# Reading a Nanobody Interface, One Mutation at a Time

Our target was a LytTR family DNA-binding domain-containing protein from Lactobacillaceae, and our binder was a nanobody, with residues numbered sequentially along each chain.

Target sequence: MYVEEIIKVEVEKTELSFYTTNSVIKTNGRLYQILEKLNNDFVQVSKHGIINLNYLESLEAGFTGNMIAKLDFKQKTDVSRRYLPELEKKLGL

Starting nanobody sequence: QVQLVESGGGLVQAGGSLRLSCAASGFTRRIKLMAWYRQAPGKEREWVAAINLIVSEIKYADSVKGRFTISRDNAKNTVYLQMNSLKPEDTAVYYCYVLTTGEYWGQGTQVTVSA

This is the structural model for those sequences.
């Protein structure tokens, strides 16, 4: 698995899911530890999710007023209000 | 190789117009924002106008609103700055700026507005 192929990383309990351009790779770990190992192309967007900014297509409001990061390869993830400011800073907002 | 090439600068009388262009090439990462900055002699570089491609927003500095228009060629990574009703205080080196996951600057083009 190459870092440039990672689209997003999501965690449920202790299971990390690495969504890549080819497959989904699952391992045990904590999201914070993975973020420390990733480069500056990655940003945390929720308690449970990290995205690769190279695959970020758009940032849009959802039906419930939450923000949704739409990613390449038909991937998406919610952006929580707590994490939105850091994402906005990386987008030049 | 990443390249930002500005053109269209020059000398113009107050009240005149200029059109700046910035051709962006060699980018392998997604472009998130394209913008223009300017720097007058002895002053800090200041933001002028920006197009944010992720949220589809255009913004202008208060000092240029209504006089300057930023636009983008959909078929190319080329950004334009149409500058109308130019004033002597618009005299500066104008820089093209591109944001991906990193920041990229052009070498600048001089705009001189005479009274």
């Amino acid at each position: 698995m190459y870092v440039e192929e990672i689209i997003k990383v999501e965690v449920e309990k202790t299971e990390l899911s690495f969504y890549t351009t080819n497959s989904v790779i699952k391992t045990n770990g904590r999201l914070y530890q993975i973020l420390e190992k990733l480069n500056n192309d990655f940003v945390q967007v929720s308690k449970h999710g990290i995205i690769n900014l190279n695959y970020l297509e758009s940032l849009e409001a959802g039906f419930t007023g939450n923000m949704i990061a739409k990613l390449d390869f038909k991937q998406k993830t919610d952006v929580s209000r707590r994490y939105l400011p850091e994402l906005e800073k990386k987008l030049g907002l | 190789q990443v390249q930002l090439v500005e053109s269209g600068g020059g000398l113009v009388q107050a009240g005149g117009s200029l059109r700046l262009s910035c051709a962006a090439s060699g980018f392998t990462r997604r472009i998130k924002l394209m913008a223009w900055y300017r720097q007058a002699p002895g002053k800090e570089r200041e933001w002028v106008a920006a197009i944010n491609l992720i949220v589809s927003e255009i913004k202008y500095a208060d000092s240029v609103k209504g006089r300057f228009t930023i636009s983008r060629d959909n078929a190319k990574n080329t950004v334009y700055l149409q500058m109308n009703s130019l004033k002597p205080e618009d005299t500066a080196v104008y820089y093209c700026y591109v944001l991906t996951t990193g920041e990229y600057w052009g070498q600048g083009t001089q705009v001189t507005v005479s009274a």

Every structure and every outcome here was computed, not measured, so a "binding effect" always means a prediction.

## N52L + L99V

We began with N52L in CDR2 and L99V in CDR3. This variant was predicted to bind much more weakly, so the starting design stayed in place. N52 had used its side chain to hydrogen-bond to the backbone of the target's L91 and had packed against the target's L93, while the binder's L99 had rested on that same L91. The model could not place the variant reliably, so its new contacts are unknown. One plausible factor is that leucine cannot make the hydrogen bond that asparagine made.

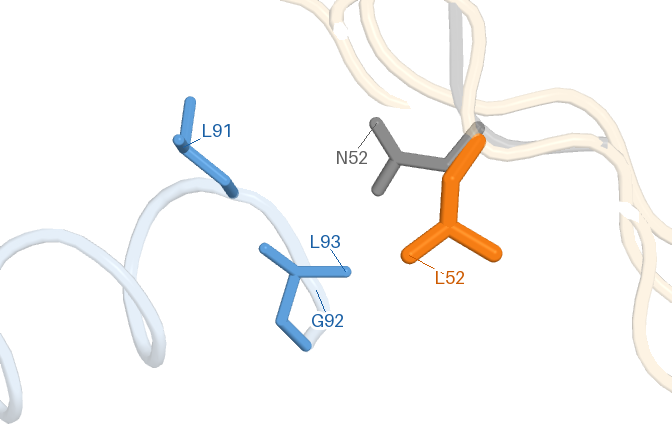
Close-up of N52L laid onto the earlier design's pose, with the old side chain gray, the new one orange and the target's L91, G92 and L93 blue. In every panel, a dashed line is a polar contact in that particular model; the text follows the consensus of the predictions, so the two can differ.

## L33I + V55L

Next came L33I in CDR1 with V55L in CDR2, tried on the starting design. The predicted effect was strongly negative, and neither mutation was kept. The binder's L33 had packed on the target's G92, and V55 had sat against the target's L59 and L93. All four side chains involved are hydrophobic, and the model gave no dependable pose for the variant. The contacts therefore don't explain the loss, and we can't say which mutation caused it.

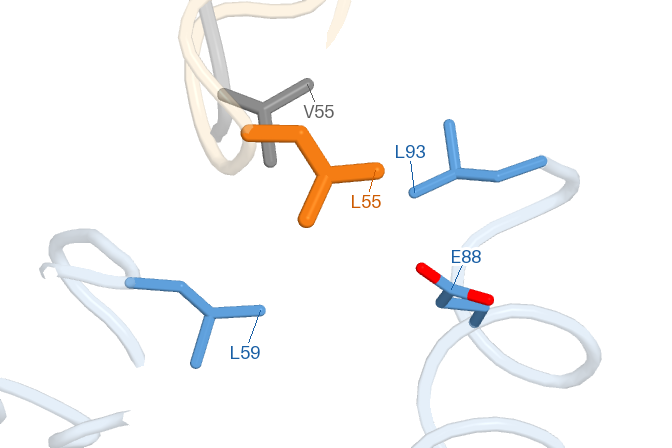
Close-up of V55L, with the target's L59, E88 and L93.

## R30Y + K32R + L33I

Three CDR1 mutations followed: R30Y, K32R and L33I. The variant was expected to be a far weaker binder, and the starting design remained the best design so far. R30 had done a lot of work: a salt bridge with the target's D72, a side-chain hydrogen bond to the backbone of L56, and packing on L56. K32 had lain across the target's L53 and L91, and the binder's L33 had touched G92. No trustworthy new pose came out. Tyrosine has no positive charge to offer D72, which may have contributed, but three mutations moved together.

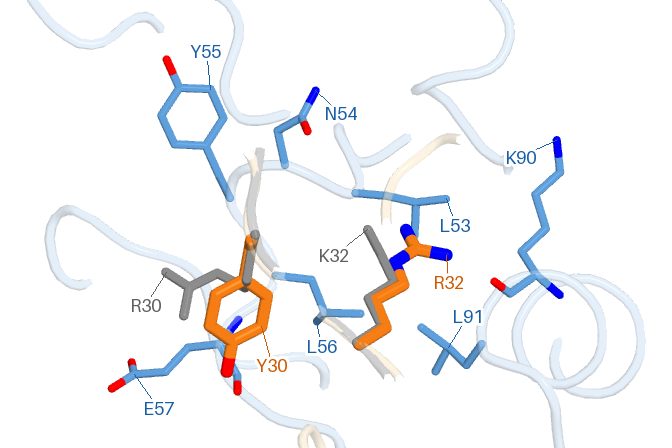
Close-up of R30Y and K32R laid onto the earlier design's pose, with the target's L53, N54, Y55, L56, E57, K90 and L91.

## L33G

Then a single mutation, L33G in CDR1. By the model, this variant was far less likely to bind, so L33 stayed. Its side chain had packed on the target's G92. Glycine has no side chain to fill that space, which probably explains at least part of the loss, although the variant's own pose was too uncertain to show what replaced the contact.

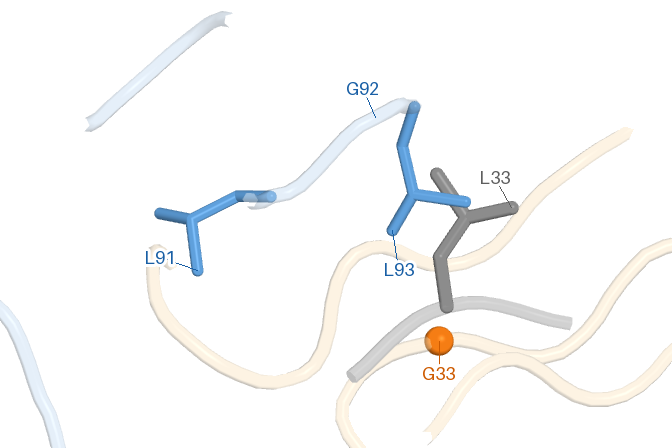
Close-up of L33G, with the target's L91, G92 and L93.

## R29Y + L99I

Here R29Y in CDR1 was paired with L99I in CDR3. The pair was predicted to destabilize the complex severely, and we went back to the starting design. R29 had formed a salt bridge with the target's D41 and packed on N54; the binder's L99 had packed on the target's L91. The new arrangement could not be resolved with any confidence. Tyrosine is uncharged and could not have kept the salt bridge, a likely handicap, but L99I may have hurt too.

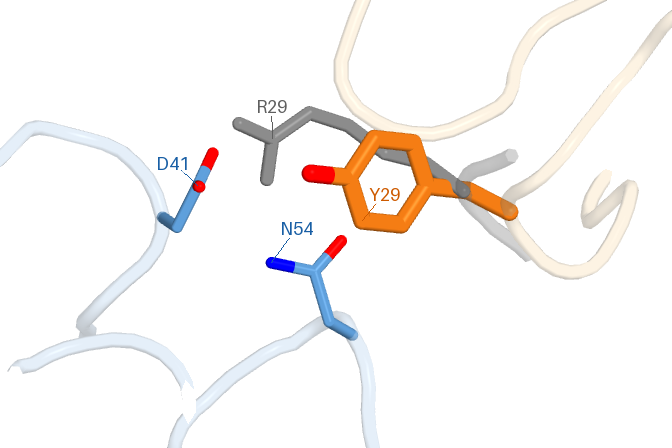
Close-up of R29Y, with the target's D41 and N54.

## K32F + N52T + V55I

This variant combined K32F in CDR1 with N52T and V55I in CDR2. It was predicted to bind more tightly than the starting design, and all three mutations were carried forward. F32 packed on the target's L53 and L91, just as K32 had. T52 still touched L93 but lost the side-chain hydrogen bond to the backbone of L91. I55 kept both of its neighbors, L59 and L93. The gain may reflect an aromatic, uncharged side chain suiting the two leucines better than lysine did, though the three mutations were not separated here.

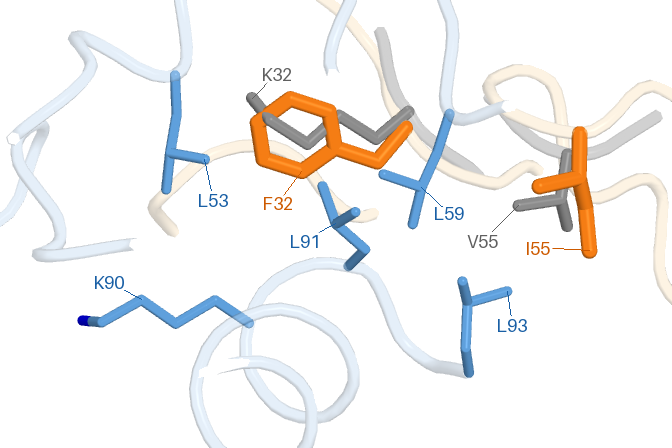
Close-up of K32F and V55I, with the target's L53, L59, K90, L91 and L93.

## R30I + L99I

On this new background we tried R30I in CDR1 with L99I in CDR3. The variant was expected to be a much weaker binder and was dropped. R30 now held the target's N54 through a backbone hydrogen bond and by packing, while its side chain still reached the backbone of L56 and the charge of D72. The binder's L99 packed on the target's L91. The variant's pose was unreliable. Isoleucine cannot form a salt bridge with D72, which is a reasonable suspicion, but not an isolated cause.

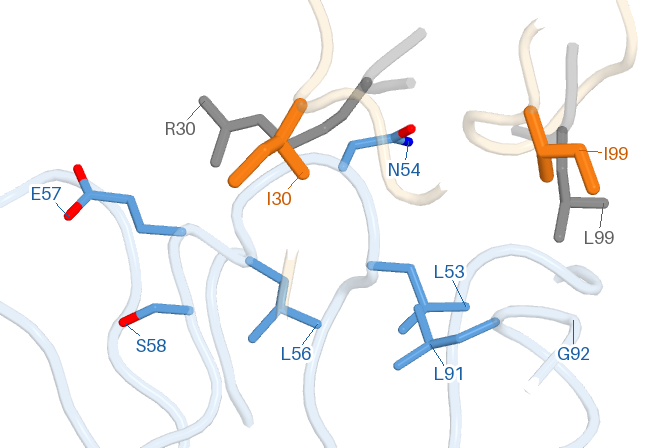
Close-up of R30I and L99I, with the target's L53, N54, L56, E57, S58, L91 and G92.

## R29K + I55V

The next pair was R29K in CDR1 and I55V in CDR2, the second restoring the starting residue. The model judged this variant more likely to bind, and both mutations joined the best design so far. K29 kept the salt bridge with the target's D41 and the packing on N54. V55 still packed on L93 but no longer on L59. So the contacts were either preserved or slightly reduced, and they don't explain the improvement. Nor do we know which mutation supplied it.

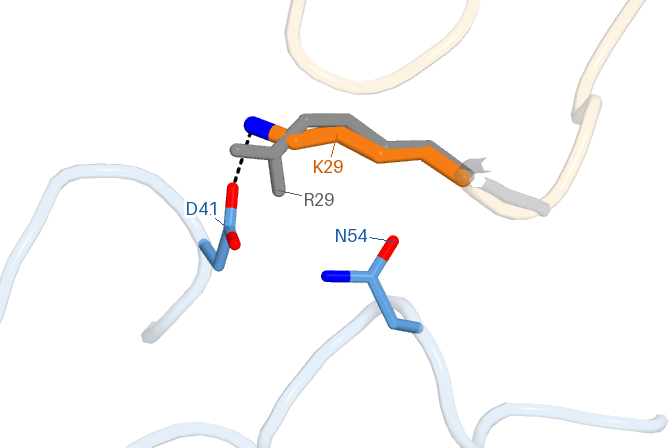
Close-up of R29K, with the target's D41 and N54.

## L99T

A single CDR3 mutation came next, L99T. It was predicted to weaken binding greatly, so L99 was retained. The binder's L99 had packed on the target's L91; T99 made only marginal contact with it. Threonine is smaller and more polar than leucine, so it probably gave up hydrophobic contact that this spot needed. With nothing else changed, the predicted loss belongs to this mutation.

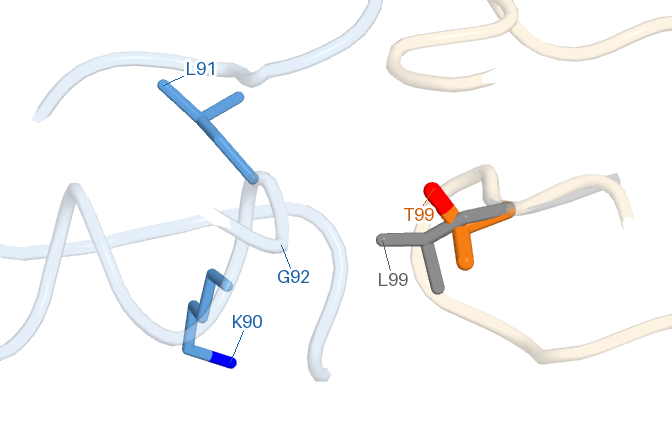
Close-up of L99T, with the target's K90, L91 and G92.

## T52E + T100W

We then combined T52E in CDR2 with T100W in CDR3. The predicted effect was negative, and large, so neither was kept. E52 still packed on the target's L93. T100 had only grazed the target's K90, and W100 only grazed N54, so the big side chain found little to hold. Elsewhere, R30 lost its backbone hydrogen bond to N54, and T101 lost its hydrogen bond to D41 and its packing on L53. The bulk of tryptophan may have disturbed those neighbors, but the pair leaves that open.

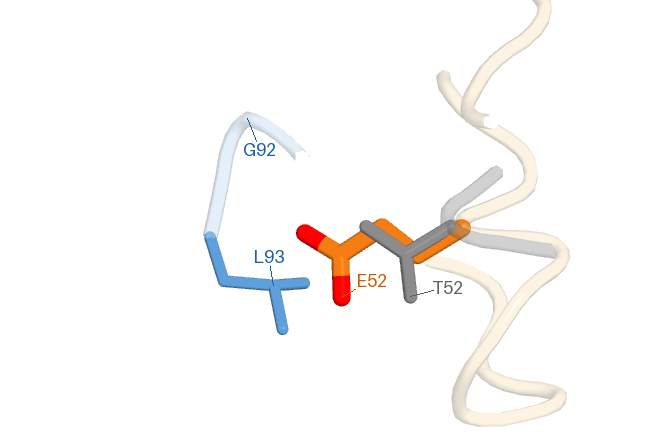
Close-up of T52E, with the target's G92 and L93.

## F32I + V55N + L99G

Three loops changed at once: F32I in CDR1, V55N in CDR2 and L99G in CDR3. By the model this variant was far less likely to bind, and the best design so far was unchanged. I32 still packed on the target's L53 and L91. N55 lost L93 and only brushed S58 and L59, and G99 held no stable contact. R30 gained packing on Y55, but the binder's I54 lost its backbone pairing with L59 and its packing on L59 and L91. Lost hydrophobic surface at 55 and 99 is a likely contributor, with the shares unknown.

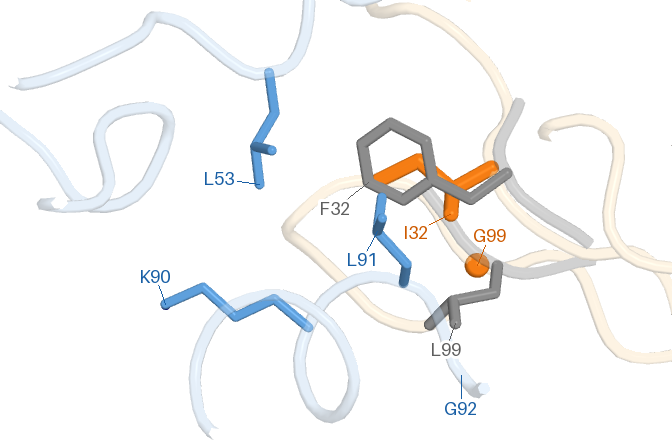
Close-up of F32I and L99G, with the target's L53, K90, L91 and G92.

## R30P + T101E

Now R30P in CDR1 met T101E in CDR3. The pair was predicted to destabilize the complex badly, and both were discarded. R30 had bonded to N54 and to the backbone of L56, packed on both, and paired with the charge of D72. T101 had hydrogen-bonded to D41 and packed on D41 and L53. The model offered no settled pose for the variant. Both mutations shifted charge the wrong way near acidic target residues, a plausible cause that these data can't divide between them.

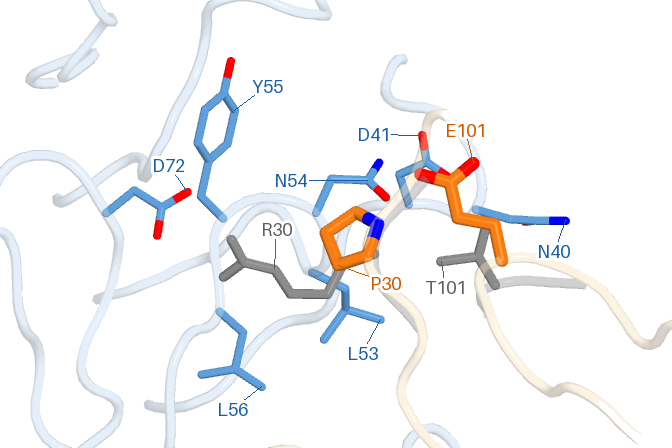
Close-up of R30P and T101E laid onto the earlier design's pose, with the target's N40, D41, L53, N54, Y55, L56 and D72.

## F32L

F32L in CDR1 was tested alone. It was expected to be a weaker binder, by a clear but not drastic margin, so F32 stayed. L32 kept its packing on the target's L91 but lost L53, while R30 picked up packing on Y55. Leucine is hydrophobic but smaller than phenylalanine and not aromatic, which probably left it covering less of this patch.

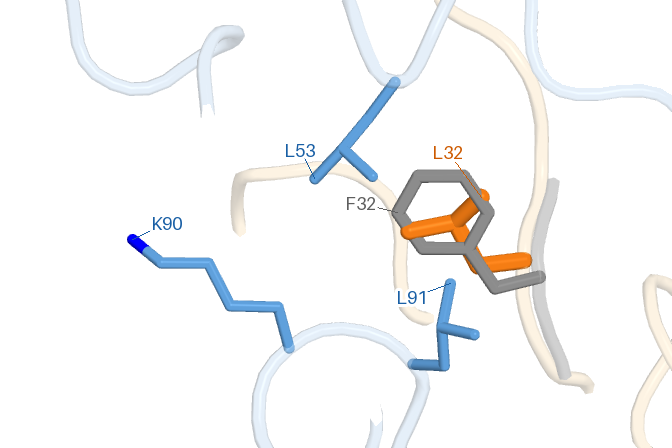
Close-up of F32L, with the target's L53, K90 and L91.

## K29R + T101I

Next, K29R in CDR1 was joined by T101I in CDR3. The variant was predicted to bind more weakly, and the best design so far held. R29 kept the salt bridge with the target's D41 but lost its packing on N54. I101 still packed on D41 and L53 without the hydrogen bond to D41, and R30 lost its backbone hydrogen bond to N54. Isoleucine's side chain cannot hydrogen-bond, a likely cost, though K29R may share the blame.

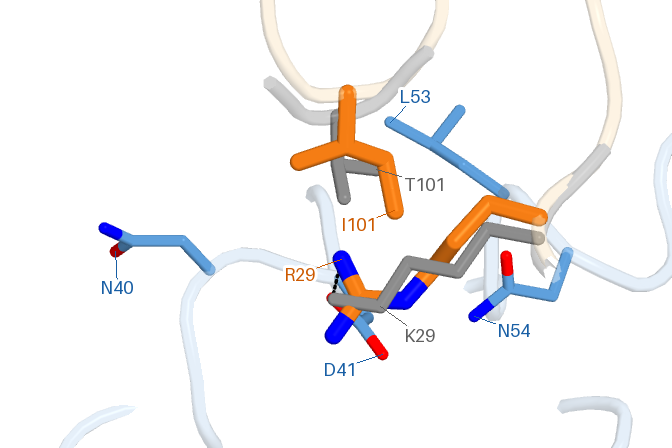
Close-up of T101I and K29R, with the target's N40, D41, L53 and N54.

## F32G + L33M

Two neighbors in CDR1 changed together: F32G and L33M. The predicted effect was strongly negative, and neither mutation was carried forward. F32 had packed on the target's L53 and L91, and the binder's L33 on G92. The variant's pose could not be trusted. Glycine leaves nothing to cover the two leucines, which probably mattered; the part played by L33M is unclear.

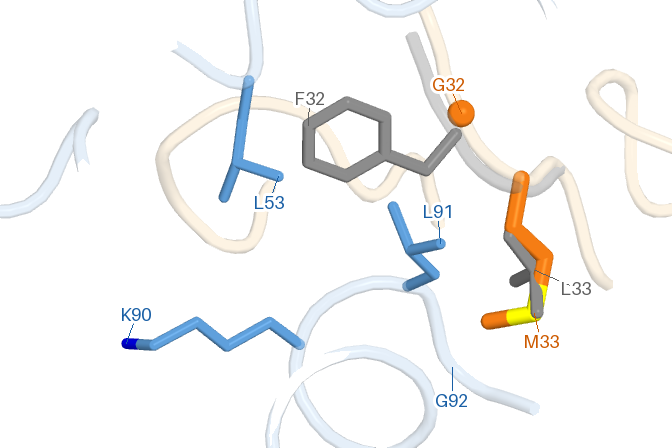
Close-up of F32G and L33M laid onto the earlier design's pose, with the target's L53, K90, L91 and G92.

## T52N

T52N, a single CDR2 mutation, put back the starting residue. The variant was predicted to stabilize the complex, and N52 entered the best design so far. T52 had only packed on the target's L93. N52 kept that packing and its side chain regained a hydrogen bond to the backbone of L91. That added polar contact is the likeliest reason for the gain.

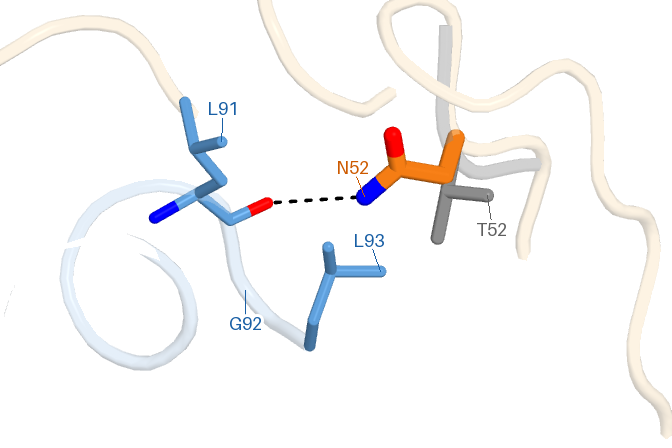
Close-up of T52N, with the target's L91, G92 and L93.

## F32K

F32K likewise returned a starting residue, this time in CDR1. It was expected to be a much weaker binder, so F32 remained. K32 still packed on the target's L53 and L91. R30 gained packing on L56 and V55 on L59, while R30 lost its backbone hydrogen bond to N54. The contact lists hardly differ, so the kind of side chain probably mattered more: lysine brings a charge to a largely hydrophobic patch.

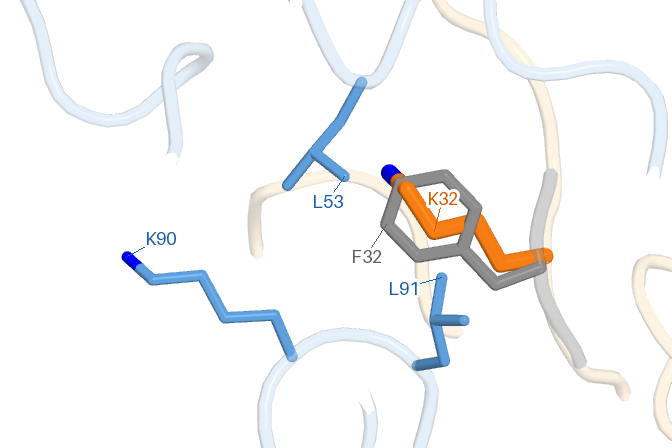
Close-up of F32K, with the target's L53, K90 and L91.

## F32W + T101R

This variant paired F32W in CDR1 with T101R in CDR3. By the model it was far less likely to bind, and neither mutation was kept. W32 packed on the target's L53, K90 and L91. R101 formed a salt bridge with D41, bonded to the backbone of N40 and packed on D41 and L53. Yet K29 lost its packing on N54, and R30 lost both its backbone hydrogen bond and its packing there. Two larger side chains may have displaced those neighbors; either could be responsible.

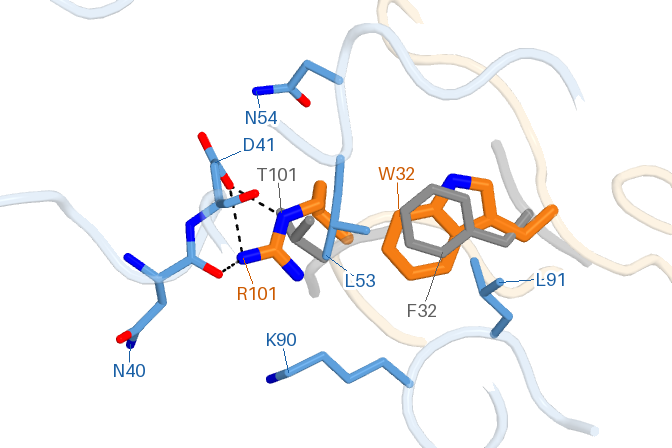
Close-up of T101R and F32W, with the target's N40, D41, L53, N54, K90 and L91.

## The best design overall

The best design overall was the one reached with T52N. It differed from the starting nanobody at just two positions, R29K and K32F, and was predicted to bind far more tightly, with a confidently modelled interface.

Final nanobody sequence: QVQLVESGGGLVQAGGSLRLSCAASGFTKRIFLMAWYRQAPGKEREWVAAINLIVSEIKYADSVKGRFTISRDNAKNTVYLQMNSLKPEDTAVYYCYVLTTGEYWGQGTQVTVSA

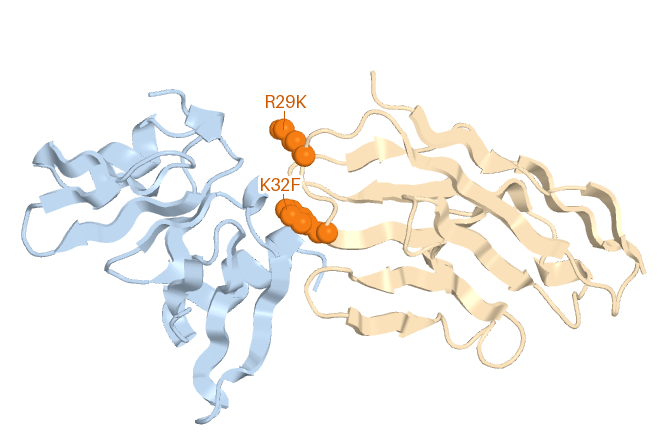
The whole final complex, with the target pale blue, the binder pale orange and the side chains that differ from the start shown as orange spheres.

## What this target wants from a binder

The predictions favor a hydrophobic center with charged and polar contacts around it.

At position 32, they favor phenylalanine over the target's L53 and L91. Leucine alone was worse and lysine alone much worse; isoleucine, glycine and tryptophan also failed, but in company. Touching both leucines was not enough.

Positions 33 and 99 favor leucine, against the target's G92 and L91. L33G and L99T each failed badly alone. Even close hydrophobic substitutes sat in losing variants, though never by themselves.

Position 30 favors arginine, which reaches D72 and the backbone of L56. Tyrosine, isoleucine and proline all appeared in heavy losses, always alongside other mutations. Position 29 favors a positive charge facing D41. Lysine or arginine can supply it, and the preference between them was never isolated.

Position 52 favors asparagine, whose side chain bonds to the backbone of L91; its advantage over threonine was tested directly. Position 55 seems to suit valine or isoleucine, since both appeared in improved variants, while leucine and asparagine appeared only in losing ones. I54, never mutated, packs on several target residues and pairs with the backbone of L59, so it is sensible to leave it alone.

At position 101, threonine looks the safest choice beside D41 and L53. Glutamate, isoleucine and arginine all came in losing pairs, and arginine did so despite gaining a salt bridge.

What to avoid, then, is charge over the leucine patch, missing or polar side chains at 33 and 99, and loss of positive charge near D41 and D72. A new contact is no guarantee either: the predictions favor additions that leave the neighboring contacts intact.